Q: The target is a DUF222 domain-containing protein from Actinomycetes, with the sequence MTASGPIAVDLDEGERALLRAGLLDWGGPARPTDALAVAMGFSDAARLSQEARALWQEIERTGSLTAQDWRRVMLAVEIVFVSDVVGSGLDWRFTSGISDTQTIETLRGLQRKLPRWRASVQFTLDNDGRVTDLDPNRPRA

The starting minibinder is SELDKAYIEIKQLLRELKGEKEIRIGIERTDDSVIISIELPDGERFEIAYNKDDDSAEVSSEKLR

Co-folded model of the target and the binder:
Amino acid sequence: MTASGPIAVDLDEGERALLRAGLLDWGGPARPTDALAVAMGFSDAARLSQEARALWQEIERTGSLTAQDWRRVMLAVEIVFVSDVVGSGLDWRFTSGISDTQTIETLRGLQRKLPRWRASVQFTLDNDGRVTDLDPNRPRA
Amino acid sequence: SELDKAYIEIKQLLRELKGEKEIRIGIERTDDSVIISIELPDGERFEIAYNKDDDSAEVSSEKLR
Repeated sequence: MTASGPIAVDLDEGERALLRAGLLDWGGPARPTDALAVAMGFSDAARLSQEARALWQEIERTGSLTAQDWRRVMLAVEIVFVSDVVGSGLDWRFTSGISDTQTIETLRGLQRKLPRWRASVQFTLDNDGRVTDLDPNRPRA
Repeated sequence: SELDKAYIEIKQLLRELKGEKEIRIGIERTDDSVIISIELPDGERFEIAYNKDDDSAEVSSEKLR
């Protein structure tokens, strides 16, 4: 008996709104690179857009995903929030309709409902606000 | 909470500076902790670290000038 099967999570209305906004931004204003998408657990930027929408649709339909898919969901929502809608020139409140305060409170509550997961993601926004892939040999400032 | 307040302040700083400066963003998650960081090219670094198990938190900022 393992943790590999679907895991149902009882999501309230605010949690559903947050997950919808954070996932669908990757098919809208958010602009990742392929390298960022791979770090997030997707095959490339195009697949991130497609699969983020599919993950939201499954959450809406069943409220159940595998632990790996919950990881991809939470990382995608967290990154689009932390980066203020990466690459878009917009801000999170504009794309989501959700304040930073409400987002933080909802994320903290949601992570308590989900299985533990690991991630190490680093990326750079350039002077135009676009993602630049990390160069592991580049000196840090 | 103090964590939430610090997170909001770091997020607001990021919003002011995106498109103006290069910003390095990091998310590090282990089984029981989270570290979220931003680093600016002039050596300013802000970091939020918290433990998921007991809802404790550490917040740090550092300026290397």

A: All structures and outcomes here are computed, and none has been checked by experiment.

Q: The first variant has E22L and I23E. Binder Glu22 touches target Thr124, Asn127 and Arg138, while Ile23 pairs its backbone with target Leu125. What happens?

A: Binding is predicted to be severely impaired, and no reliable complex emerges. A charge at 23 may disturb the strand pairing, though either mutation could be responsible.

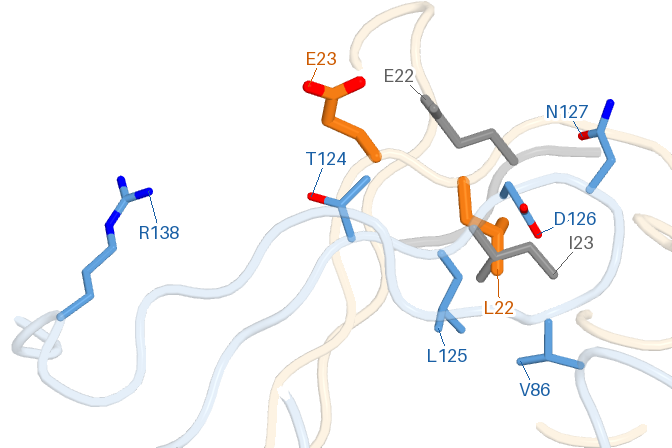
E22L and I23E near target Thr124, Leu125 and Asn127, with old side chains gray, new ones orange and target residues blue. Each close-up shows one of several predicted models, with close polar atoms joined by dashes; a bond that most other predictions lack is treated as absent in the text.

Q: What about Y7V with E20S? Binder Tyr7 rests against target Phe81, Val82 and Ile104, and Glu20 grazes target Asn127.

A: The pair is predicted to be neutral. Val7 keeps Phe81 and Ile104, and Ser20 makes a backbone hydrogen bond with Asn127. A smaller hydrophobic residue apparently suffices at 7.

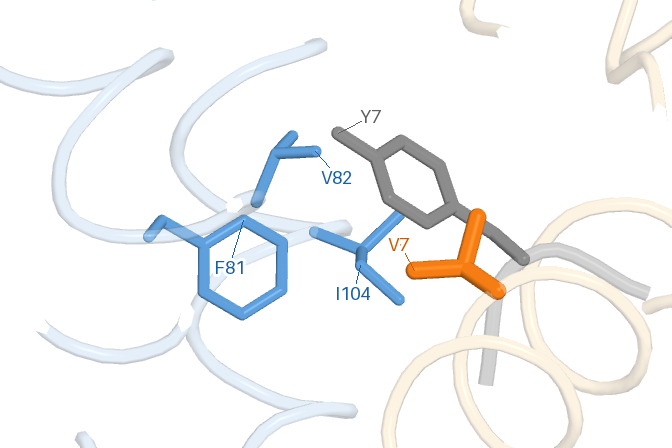
Y7V beside target Phe81, Val82 and Ile104.

Q: E22Q and D53N remove the binder's salt bridges to target Arg138 and Arg116, respectively. Does that matter?

A: Affinity is expected to hold. Gln22 retains target Thr124 and Asn127, while Asn53 has no lasting contact. Both bridges look dispensable.

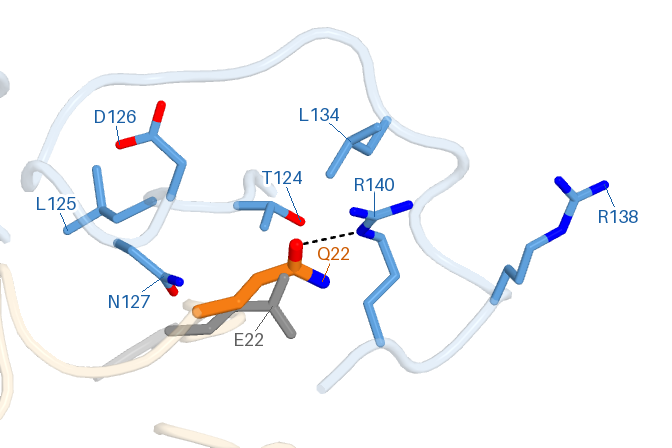
E22Q near target Thr124, Asn127 and Arg138.

Q: How do G19I and E39D fare? Binder Gly19 brushes the target loop from Asp126 to Gly129, and Glu39 skims target Arg140.

A: The calculation strongly disfavors them. Neither new residue holds a contact, and binder Tyr7, Leu14 and Lys18 lose interactions. Possibly the binder's loop needs a backbone shape that glycine allows and branched isoleucine resists.

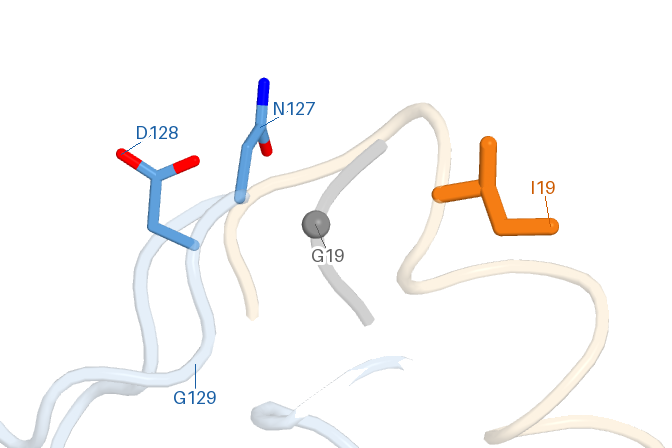
G19I near target Asn127, Asp128 and Gly129.

Q: Suppose I23E comes with Y50L. Binder Ile23 pairs with target Leu125, and Tyr50 hydrogen-bonds to target Gln111.

A: This variant is predicted to bind far more weakly, with no dependable placement on the target. Both variants carrying I23E behave this way, which casts suspicion on glutamate there without clearing Y50L.

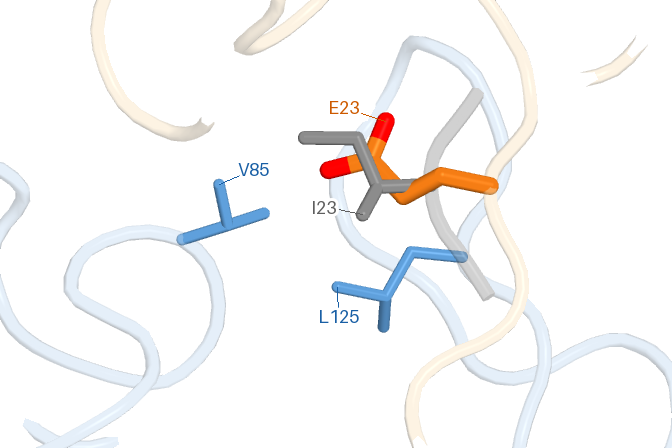
I23E near target Val85 and Leu125.

Q: And K18R with E39Q? Binder Lys18 bridges to target Asp84 and bonds to the backbones of Asp84 and Leu90; Glu39 lies marginally against target Arg140.

A: No real change is predicted. Arg18 keeps Asp84 and reaches target Gly89 and Asp91, while Gln39 stays clear of the target. Either positive side chain seems to suit this acidic loop.

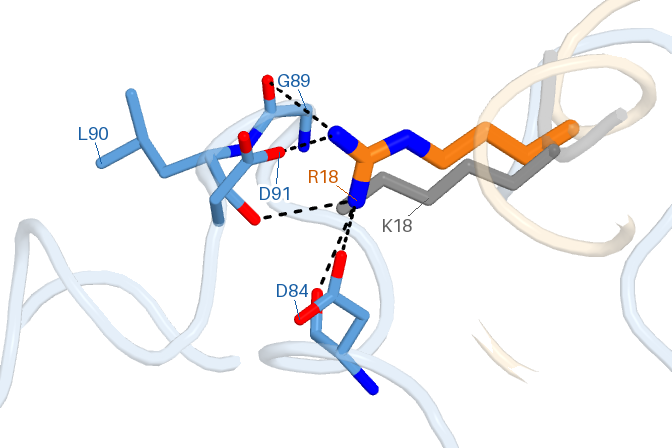
K18R among target Asp84, Gly89, Leu90 and Asp91.

Q: What follows from P41S and K52E, in binder loops? Pro41 just reaches target Ala141, and Lys52 leans on target Gln111.

A: The calculation is indifferent. Neither replacement keeps a stable contact, suggesting that the old contacts contribute little.

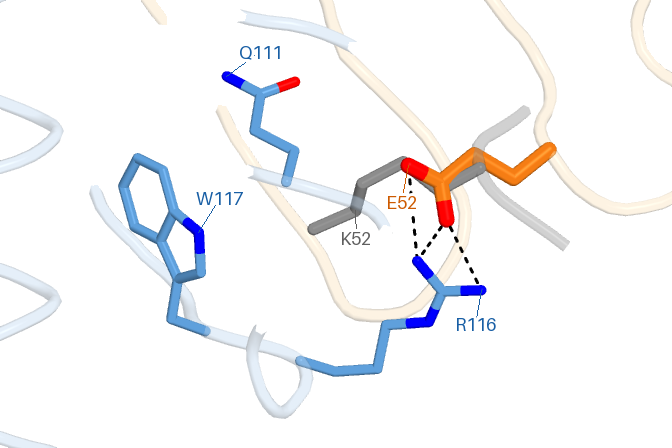
K52E near target Gln111, Arg116 and Trp117.

Q: D4I and L14I lie in the binder's first helix. Asp4 touches target Ile104 and bridges to Arg108, but sits near negative Glu105; Leu14 meets target Ser83. What is the result?

A: They are predicted to be beneficial, and this variant becomes the current lead. Ile4 lies against Glu105, and Ile14 contacts target Val82 as well as Ser83. Relief of charge repulsion may outweigh the lost bridge, but the mutations' effects cannot be separated.

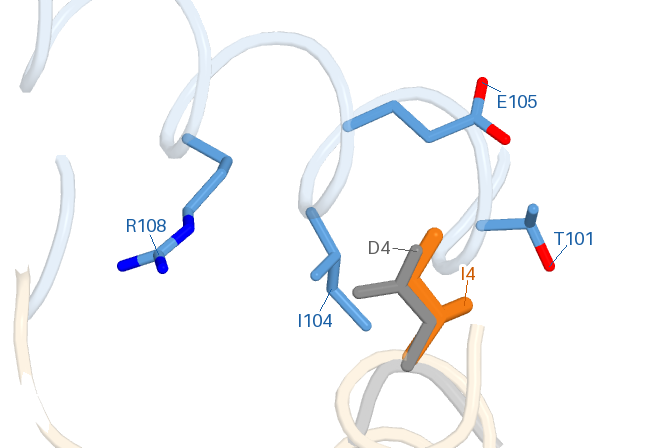
D4I beside target Thr101, Ile104, Glu105 and Arg108.

Q: On that background, what of I14Y and R29K? Binder Ile14 touches target Val82 and Ser83; Arg29 bridges to target Glu78, contacts Trp117 and pairs with Ala119.

A: Predicted binding matches the current lead. Tyr14 bonds to the Ser83 backbone and reaches target Asp84 and Leu125, without evident benefit. Lys29 preserves arginine's contacts, probably because it is also long and positive.

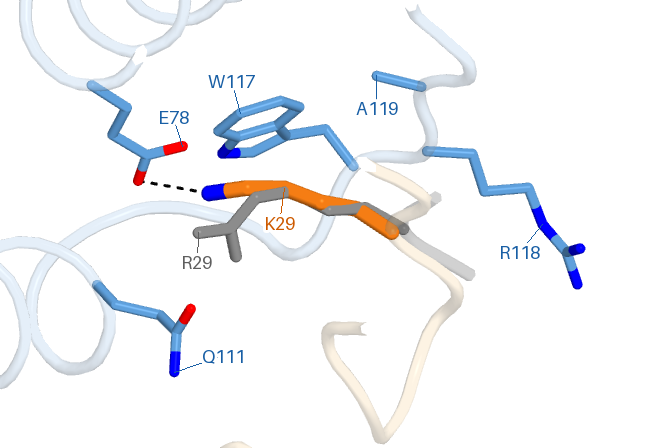
R29K near target Glu78, Trp117 and Ala119.

Q: How about E22L with I23R? Binder Glu22 contacts target Thr124 and Asn127, and Ile23 pairs with target Leu125.

A: A large drop in affinity is expected. Leu22 takes over the Leu125 pairing, and Arg23 ends up near positive target Arg140. The strand seems to slip, perhaps because position 23 rejects either charge, although E22L remains a suspect.

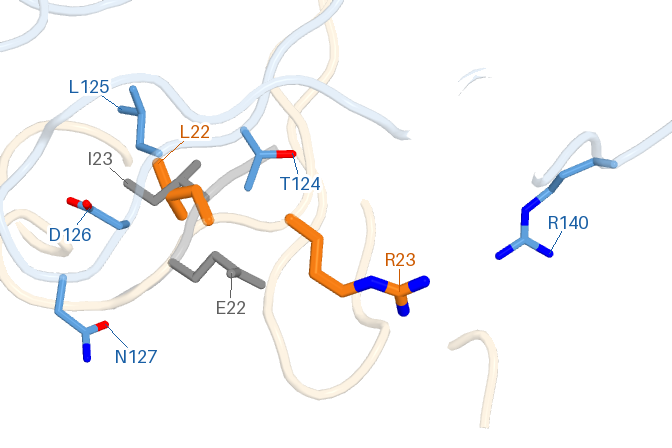
E22L and I23R near target Leu125, Asn127 and Arg140.

Q: Now E22T and I25L? Binder Glu22 meets target Thr124 and Asn127; Ile25 nestles against target Ser83, Phe123 and Leu125, pairing with the Phe123 backbone.

A: These are predicted to be neutral. Thr22 contacts target Asp126 instead, and Leu25 reproduces isoleucine's interactions. This largely nonpolar site appears to accept either shape.

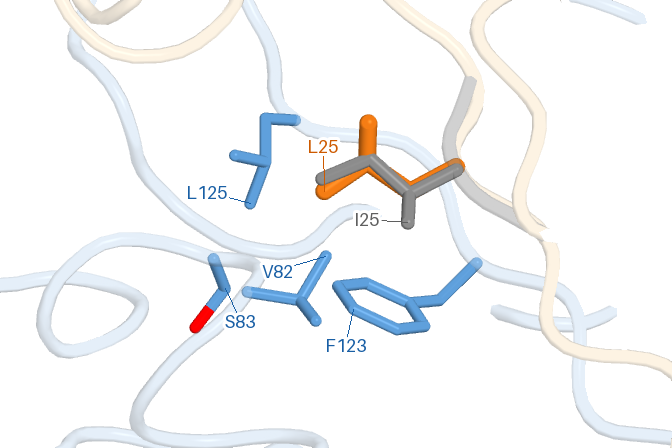
I25L beside target Ser83, Phe123 and Leu125.

Q: What do E20D and R24F do? Binder Glu20 grazes target Asn127, and Arg24 hydrogen-bonds to target Gln122.

A: They leave expected affinity about where it is. Asp20 forms a backbone bond with Asn127, and Phe24 lies against Gln122 and target Leu134. Nonpolar contact may compensate for the lost hydrogen bond.

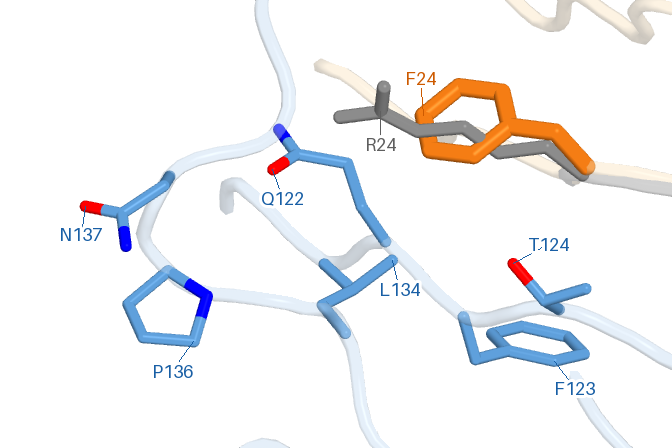
R24F near target Gln122 and Leu134.

Q: Consider I23L with R29K. Binder Ile23 pairs with target Leu125, and Arg29 engages target Glu78, Trp117 and Ala119.

A: The calculation neither favors nor disfavors them. Both replacements keep those contacts. Tolerance of leucine, unlike glutamate or arginine, supports a hydrophobic preference at 23.

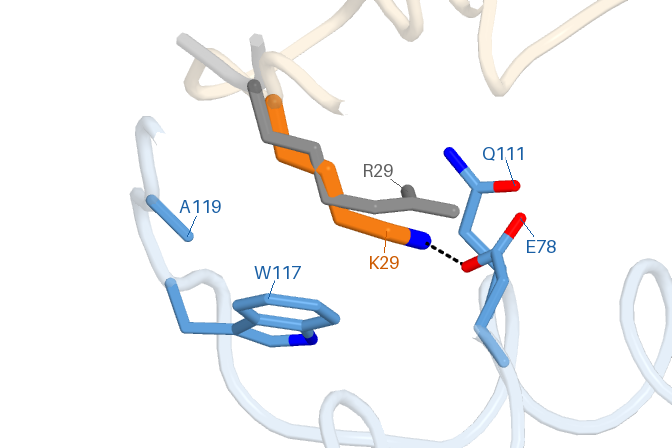
R29K beside target Glu78, Trp117 and Ala119.

Q: What is predicted for Y7K and K21A? Binder Tyr7 covers target Phe81, Val82 and Ile104, while Lys21 skirts target Leu125 to Asn127.

A: They are predicted to be highly deleterious. Lys7 keeps only Ile104 and approaches positive target Arg108; Ala21 remains peripheral. Since valine is tolerated at 7, placing charge on this hydrophobic patch is the likelier cause.

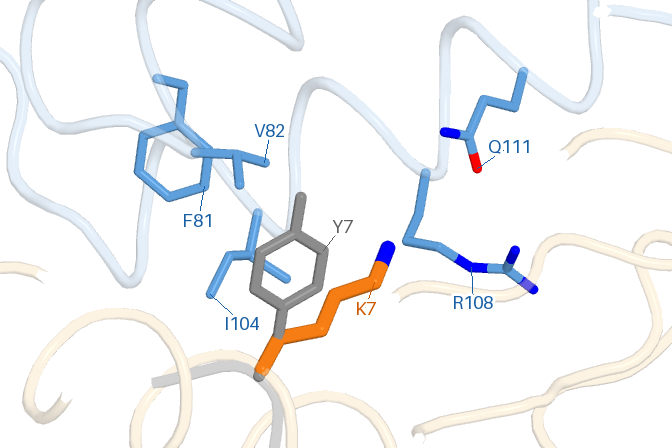
Y7K near target Phe81, Val82, Ile104 and Arg108.

Q: And K21Q with D54Q? Binder Lys21 has only glancing contact around target Asn127, and the Asp54 backbone bonds to target Arg108.

A: Binding is predicted to stay level. Both glutamines keep the same contacts, as fits a marginal position and a bond that needs no side chain.

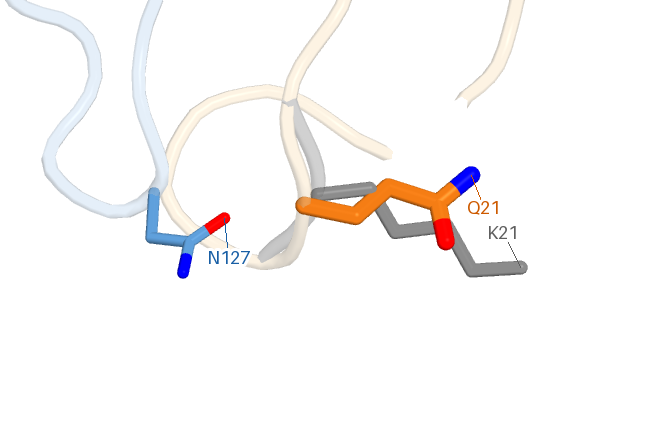
K21Q near target Asn127.

Q: How does I14D with D32S compare? Binder Ile14 sits against target Val82 and Ser83, and Asp32 brushes target Arg116.

A: It is predicted to bind much more weakly. Ser32 stays marginal. Asp14 hydrogen-bonds to Ser83 and the target Asp84 backbone, but binder Lys11 loses its bridge to target Asp100. A negative charge beside Asp84 plausibly costs more than those bonds return.

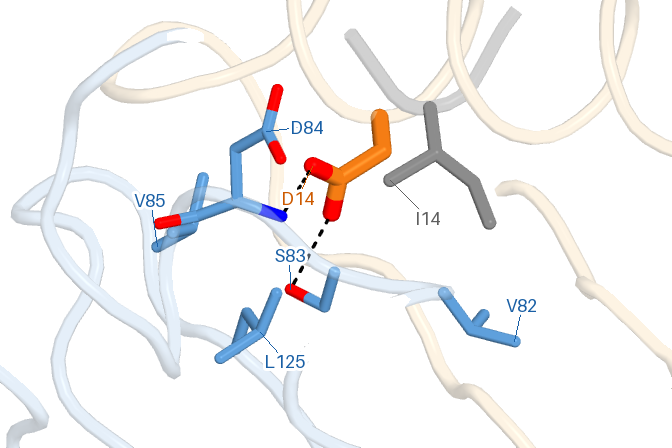
I14D near target Val82, Ser83 and Asp84.

Q: Take K11E with E20S. Binder Lys11 bridges to target Asp84 and Asp100, touches Val82 and bonds to the Phe81 backbone; Glu20 skims target Asn127. What happens?

A: The pair is expected to reduce affinity sharply. Glu11 merely grazes target Val85, binder Ile14 and Arg15 lose contacts, and Ser20 bonds to Asn127 through its backbone. E20S appears earlier in a neutral variant, so repulsion between Glu11 and the aspartates is the probable cause.

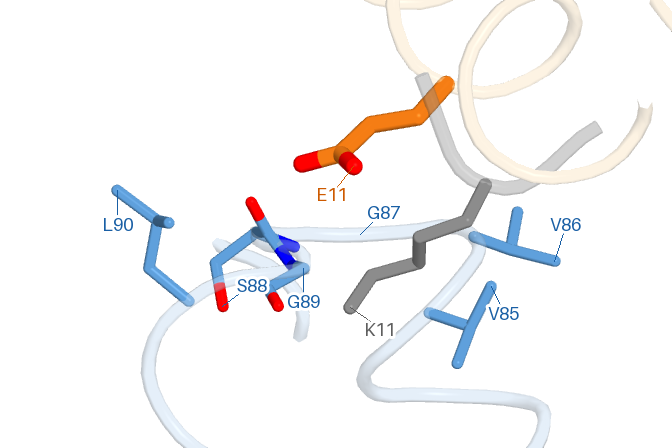
K11E near target Val85 to Leu90, with the old binder laid onto the new pose.

Q: What about K52N and D55Q? Binder Lys52 bonds to the target Trp117 backbone near positive Arg116, and Asp55 bridges to target Arg108 and Arg112.

A: A neutral effect is predicted. The Asn52 backbone bonds to Arg108, while Gln55 lets go of the target. The bridges may be worth little, or relief of repulsion may offset their loss.

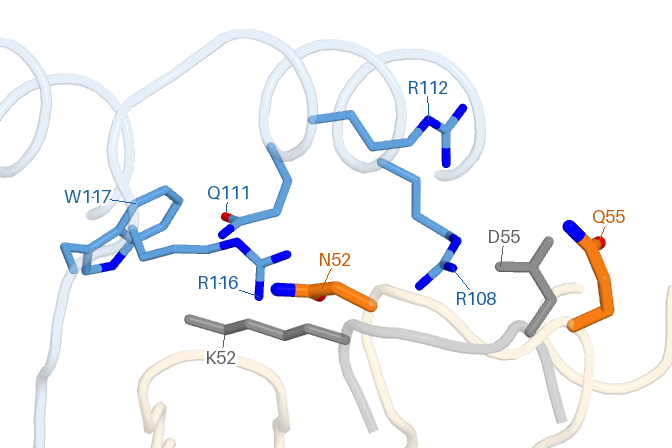
K52N and D55Q near target Arg108, Arg112, Arg116 and Trp117.

Q: And I14A with G26S? Binder Ile14 contacts target Val82 and Ser83, and Gly26, in the pairing strand, lightly touches target Val121 and Gln122.

A: They are predicted to improve binding, making this the current lead. Ala14 hardly reaches Val82 and Ser26 stays marginal, while binder Tyr7 gains a hydrogen bond to target Glu78 and Ile23 settles against target Leu125. The contacts do not clearly explain the gain; serine may steady the strand, or alanine may ease the helix's fit.

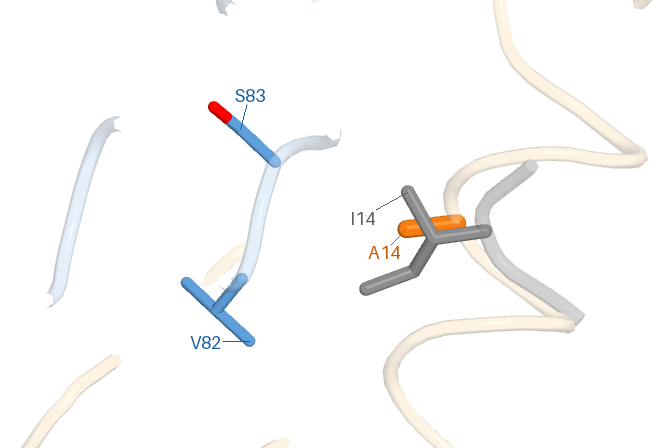
I14A beside target Val82 and Ser83.

Q: Which design comes out best overall?

A: That variant, which carries D4I, L14A and G26S relative to the start and has a confidently predicted interface: SELIKAYIEIKQLARELKGEKEIRISIERTDDSVIISIELPDGERFEIAYNKDDDSAEVSSEKLR

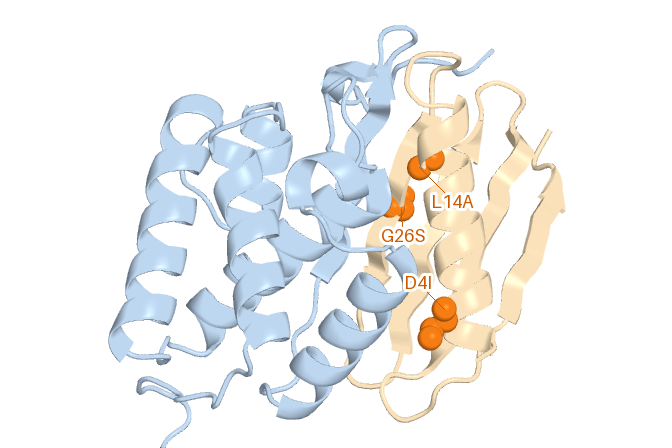
The final complex, with the target pale blue, the binder pale orange and side chains that differ from the start as orange spheres.

Q: What does this target want from a binder?

A: The predictions favor a helix and a strand working together, though paired mutations make each position's role an inference. On the binder's helix, position 7 wants a tyrosine or valine against target Phe81 and Ile104. Positive side chains at 11, 15 and 18 meet target Asp84, with Lys11 also reaching Asp100. Isoleucine at 4 and alanine at 14 belong to the favored combinations, and 14 accepts uncharged residues of very different sizes.

Along the binder's strand, residues 23, 25, 27 and 29 pair their backbones with target Leu125, Phe123, Val121 and Ala119. The predictions favor isoleucine or leucine at 23 and 25, serine at 26 alongside Ala14, and arginine or lysine at 29 facing target Glu78. Salt bridges from binder positions 22, 53 and 55 appear optional.

The calculations argue against charge at binder position 23, lysine at 7, acidic residues at 11 or 14 and, less certainly, a bulky replacement for Gly19.